# A helical minibinder against CEBPZ opposite strand

The binder covers a long helical face of CEBPZ opposite strand from Bos. This surface runs from a lysine-bearing end, through a largely hydrophobic middle, to an aromatic patch bordered by another helix and a loop.

Target sequence: MRNPWSPRLRMSRSMDPLAKKIFKGVLVAELMGIFGAYFLFNKMNTSQDFRHTMSKKFPFILEVYYKSIEQSGMYGIREQDQEKWLSNKN

Starting binder: DKKEEIKSKLKKVISAIFEIIDVLFIIDNDDDDDDYEKYFKTIFSGFEAIKLLIQALAEIKKLQ

The predicted pose of the binder on its target:
Amino acid sequence: MRNPWSPRLRMSRSMDPLAKKIFKGVLVAELMGIFGAYFLFNKMNTSQDFRHTMSKKFPFILEVYYKSIEQSGMYGIREQDQEKWLSNKN
Amino acid sequence: DKKEEIKSKLKKVISAIFEIIDVLFIIDNDDDDDDYEKYFKTIFSGFEAIKLLIQALAEIKKLQ
């Protein structure tokens, strides 16, 4: 009957130590993610070769990059990359 | 205009960074009676900050 997802946690003298470690880990990972996104995005902005490597290793991240620049109004980079990489594939 | 939008997004990212640091400080000090809701809100704020950062960086690239 009682659903204790929230109202009863106050009877615990402190938050579960495992839960604290998990939240700390997630928050640290998010902080690192902010700085990581900054460096990855700058690298993809400045190096077509890096984008080529990303297309092979982490295509999801490269897709986010393309969608983000296209959403800001910068079109044509995805197509330019594909055309150049196909010519190198020769 | 575009530069002001970029500044607003970056300001929000910086605010989220400080919020995450503040919550990390609280968790390290073994603060009692912490609410899981506070930690979830901070996690969500961090995800939003990553999205805003990516958008701002894309807009900066367009200016270059």

The binder is two helices joined by an acidic loop. Helix 1 lies along target K20 to I34, while helix 2 follows target M15 to N45 and reaches target S68 to M74. All structures and outcomes here come from computation on predicted interfaces, and none is measured.

Each trial modifies the template, meaning the best design so far. Target residues are labelled as such, and all others belong to the binder.

## The binder loop and the helical face

Trial 1 makes D34P/F47R/E59L, and the predicted effect is negative. P34 keeps the contact with target M15, R47 only grazes target E30, and L59 settles against target S72. Nearby, L57 loses target F41 and A58 loses target S68, which may outweigh the contacts gained.

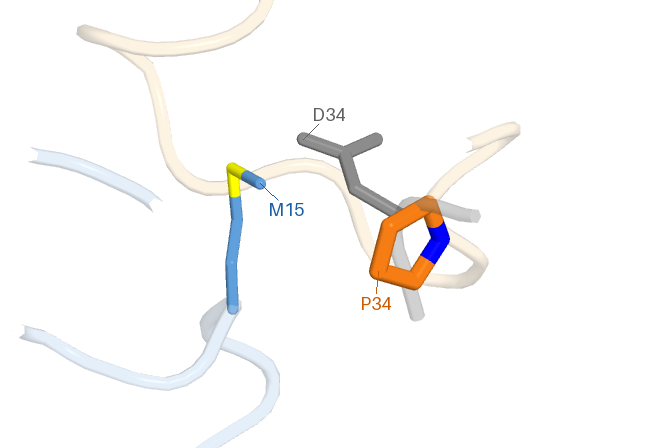
D34P beside target M15, with the old side chain gray, the new one orange and target residues blue. Each close-up shows one of several predicted models, with close polar atoms joined by dashes; the description keeps to bonds found in a majority of the models.

With I17L/I43Y/L53V in trial 2, the modelled interface deteriorates. Y43 hydrogen-bonds to the backbone of target F23 but leaves target E30. L17 loses target L31 and the shorter V53 loses target I34, suggesting poorer coverage of the hydrophobic middle. The salt bridge from D30 to target K20 also disappears.

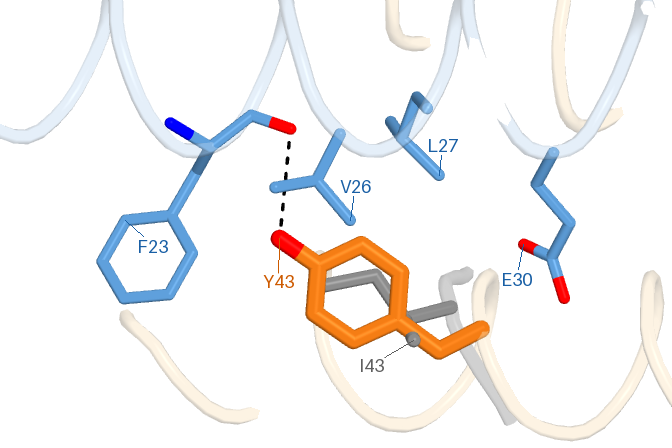
I43Y among target F23, V26, L27 and E30.

Trial 3, I17D/Y36L/K61L/K62W, is predicted to be very harmful. No reliable binding arrangement emerges, so the new contacts are unknown. A charge where I17 meets target L31 and I34 is a plausible cause, although the other three changes also replace interface residues.

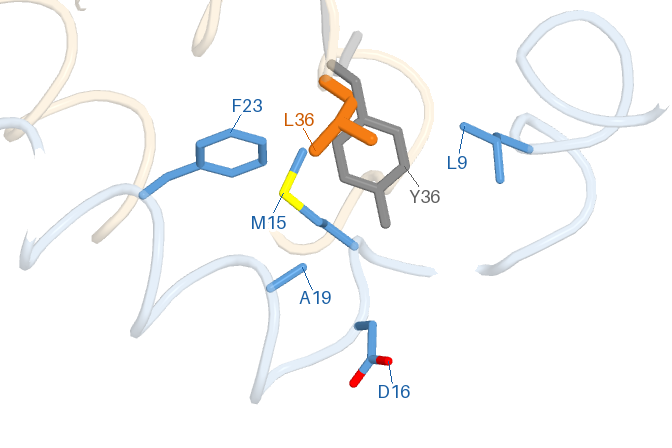
Y36L laid onto the template's pose, with target L9, M15, D16, A19 and F23.

In trial 4, L24I/D31P/D34P is computed to be favorable and becomes the template. I24 retains target L27 and V28 while releasing target K24, and I21 gains target L31. The prolines may stiffen the loop and reduce its crowded negative charge. D34P also appears in unfavorable trial 1, so it does not guarantee a gain.

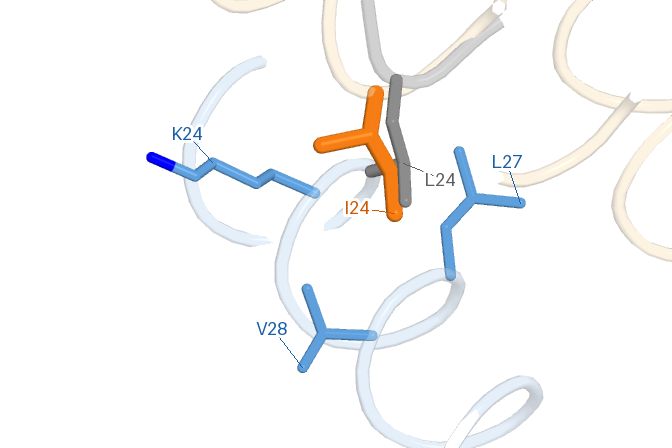
L24I against target K24, L27 and V28.

## Around the target's lysines and hydrophobic middle

Trial 5 introduces I21V/I27S/D28E, which is predicted to be harmless but no better, so the template stays. V21 still meets target L31, and E28 preserves the salt bridge to target K24. S27 gives up target K20 and F23, suggesting that those contacts are dispensable or offset by Y39 reaching target L27.

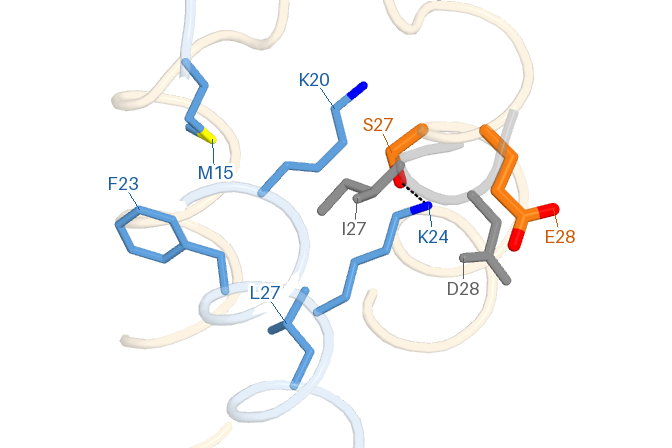
I27S/D28E near target K20, F23, K24 and L27.

D28N/P34I/L53K/K62G, in trial 6, is predicted to diminish binding sharply. N28 trades the salt bridge with target K24 for a hydrogen bond, and G62 largely withdraws from target S72 and G73. K53 still lies against target I34 and Y38, but probably pays a price for bringing charge to that nonpolar patch.

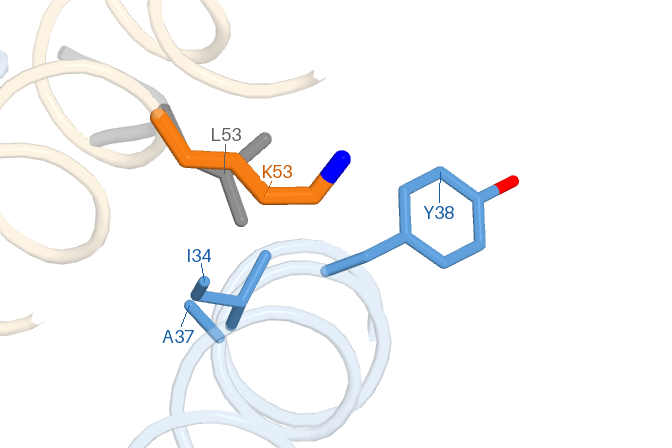
L53K facing target I34, A37 and Y38.

For trial 7, I20W/Y39M/L57E, the predicted effect is strongly negative, and the binder cannot be placed with confidence. In the template, I20 touches target L27 and L31, Y39 target M15 and F23, and L57 target Y38 and F41. Tryptophan may be too bulky, and glutamate is likely a poor partner for the aromatic rings.

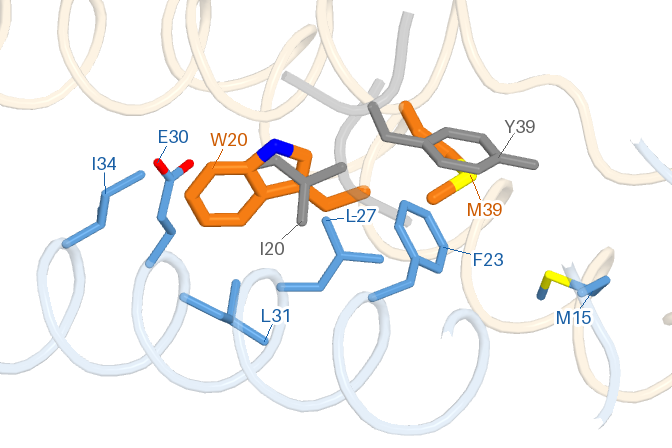
I20W/Y39M with target M15, F23, L27 and L31.

Trial 8 makes F18Y/D22E/D32G/F47T, and the modelled interface improves, giving a new template. Where F47 simply rests against target E30, T47 hydrogen-bonds to it, a sensible match for this polar interruption in a greasy surface. The backbones of G32 and D30 bond to target K20, perhaps helped by glycine's flexibility, while P34, Y36 and Y39 leave target M15. Y18 and E22 make no lasting contact.

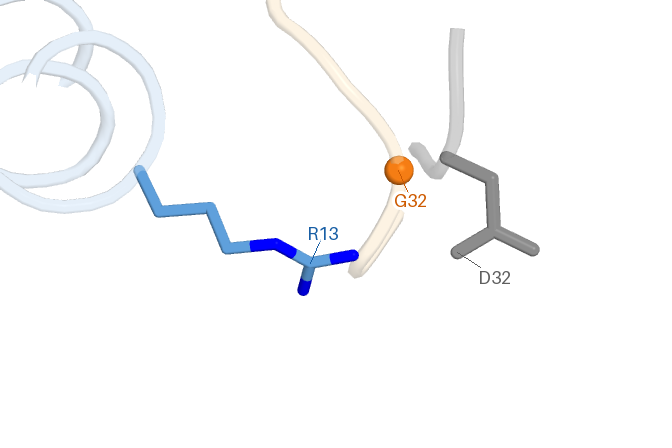
D32G beside target R13.

## The target's aromatic residues and the rim

In trial 9, I21S/P31A/F40I/E59S is computed to be unfavorable. S21 scarcely reaches target L31, and although I40 keeps target F23, I27 loses both that ring and target K20. Thinner packing along helix 1 may be responsible. A31 and S59 have little or no contact.

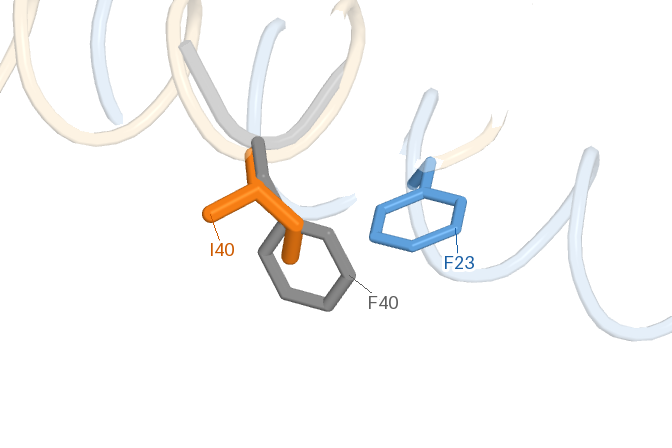
F40I next to target F23.

Trial 10, D33R/F40L/I43Y/L57S, has a strongly negative predicted effect. Positions 40 and 43 both lose target F23, and S57 exchanges target Y38 and F41 for a hydrogen bond to target N45. Losing aromatic contacts at both ends is probably costly. R33 merely swaps one like-charged neighbor, target D16, for another, target R13.

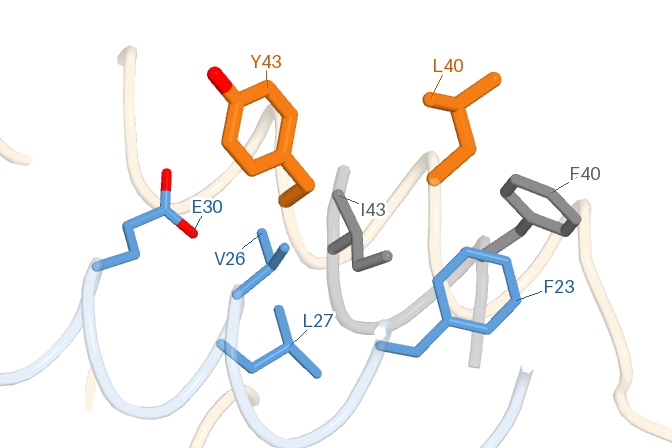
F40L/I43Y with target F23, V26, L27 and E30.

K2I/Q55E/E59L, in trial 11, is predicted to boost binding and is carried forward. The changed residues' own contacts do not explain this: I2 and E55 have no steady partner, and L59 only brushes target S72. The effect may be indirect, since L53 gains target A37 and both L57 and K61 gain hydrogen bonds to target N45.

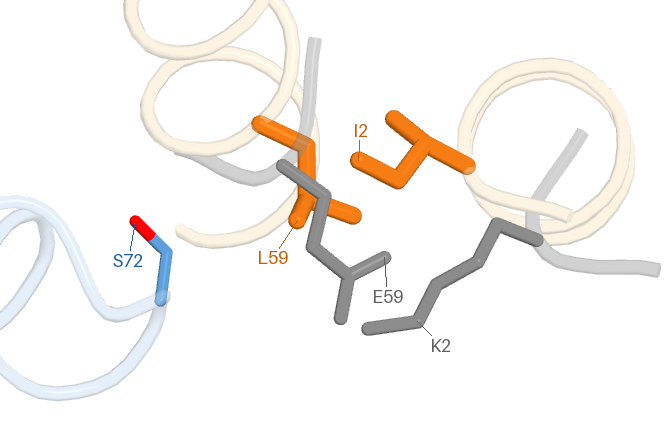
K2I/E59L, shown with target S72.

Trial 12 brings I24L/P31E/K61V and is predicted to be harmful. L24 keeps the same partners as isoleucine. V61 adds target F41 and removes a charge near target R51, but loses the hydrogen bond to the backbone of target N45. Beside E31, G32 loses its bond to target K20, so either end of the interface could account for the result.

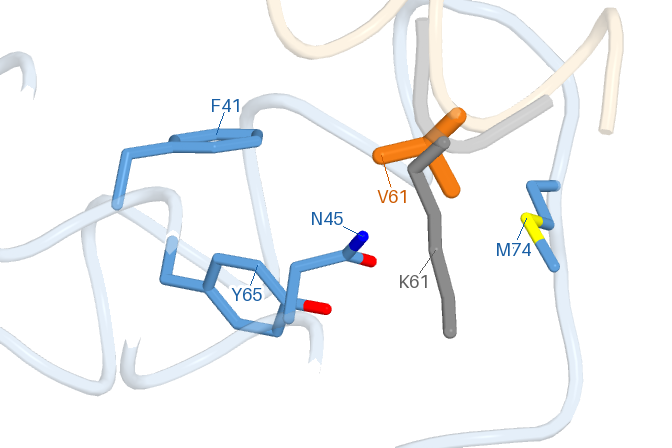
K61V among target F41, N45, Y65 and M74.

## Along binder helix 2 and its neighbors

With D28F/I50F/L59K in trial 13, the modelled interface deteriorates badly. F28 touches target K24 but cannot form the salt bridge. F50 keeps target G33 and I34 and adds target A37, yet its ring may fit poorly so close to the target helix. K59 remains peripheral.

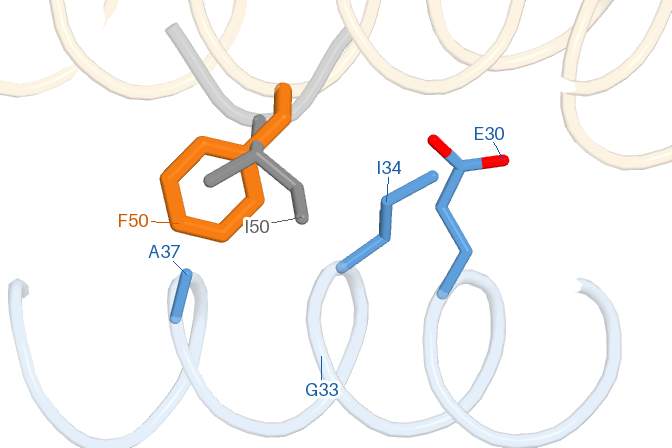
I50F over target E30, G33, I34 and A37.

Trial 14, V23T/I43A/T47A, is computed to be neutral, and the template is retained. T23 still meets target L27, but A43 largely vacates target F23, V26 and L27, and A47 loses the hydrogen bonds to target E30. The contacts do not explain this tolerance, which cautions against crediting trial 8 to the bonds made by T47.

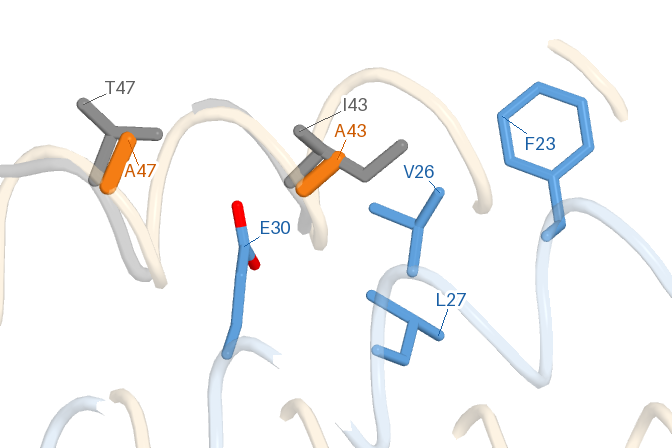
I43A/T47A opposite target F23, V26, L27 and E30.

In trial 15, I50T/A58V/K62N is predicted to diminish binding greatly. V58 retains target S68 and I69, and N62 still bonds to the backbone of target S72. The smaller, more polar T50 loses the close fit against target G33 and I34, and L57 slips off target F41. These losses are plausible causes, though no change is isolated.

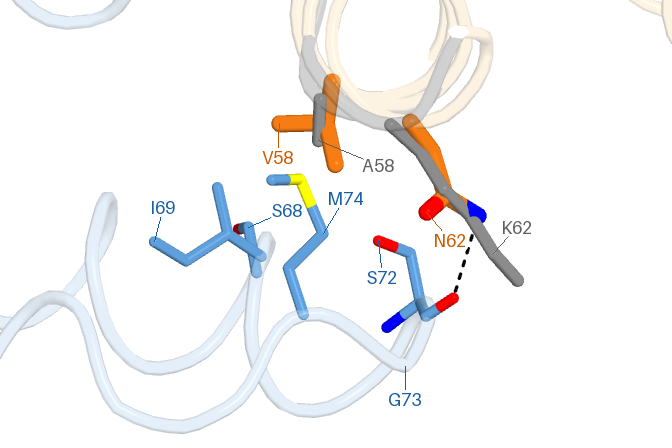
A58V/K62N near target S68, I69, S72, G73 and M74.

Trial 16 makes I17L/I20E/L53R, which is computed to be highly unfavorable. No dependable pose is found. In the template, I20 covers target L27 and L31, and L53 covers target I34, A37 and Y38, so charges at both sites probably disrupt the hydrophobic center.

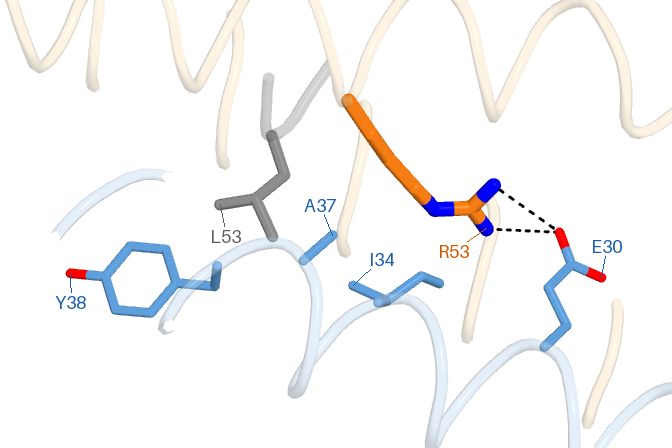
L53R with target E30, I34, A37 and Y38.

## The whole interface

The best design is the template from trial 11, predicted to bind far better than the start. It combines L24I/D31P/D34P, F18Y/D22E/D32G/F47T and K2I/Q55E/E59L.

Final binder: DIKEEIKSKLKKVISAIYEIIEVIFIIDNDPGDPDYEKYFKTIFSGTEAIKLLIEALALIKKLQ

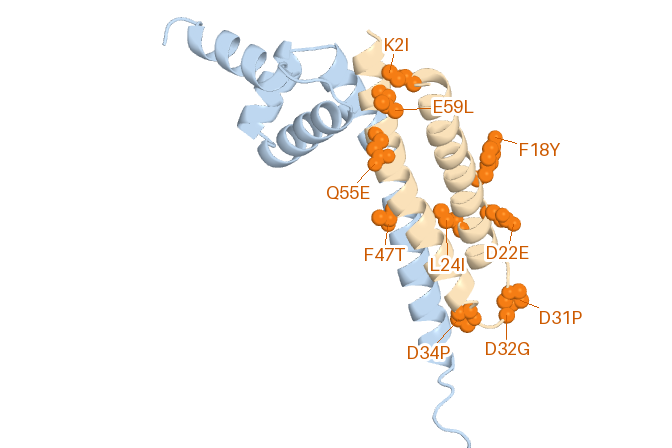
The final complex, with the target pale blue, the binder pale orange and side chains that differ from the start as orange spheres.

Because every trial combines changes, preferences at single positions are inferences. The predictions favor a continuous strip of medium-sized aliphatic side chains: I17, I20, I21 and I24 over target L27 to I34, and I50, L53, I54 and L57 over target G33 to F41. Aromatic Y36, Y39 and F40 surround target F23. Positions 23, 27, 43 and 47 appear to tolerate smaller or more polar residues.

At the edges, the predictions favor an acid at position 28 for target K24, a loop with proline and glycine whose backbone reaches target K20, and lysines at 61 and 62 bonding to target N45 and S72. They argue against charges at 17, 20, 53 or 57, large rings at 20, 43 or 50, and small polar residues at 21, 50 or 57.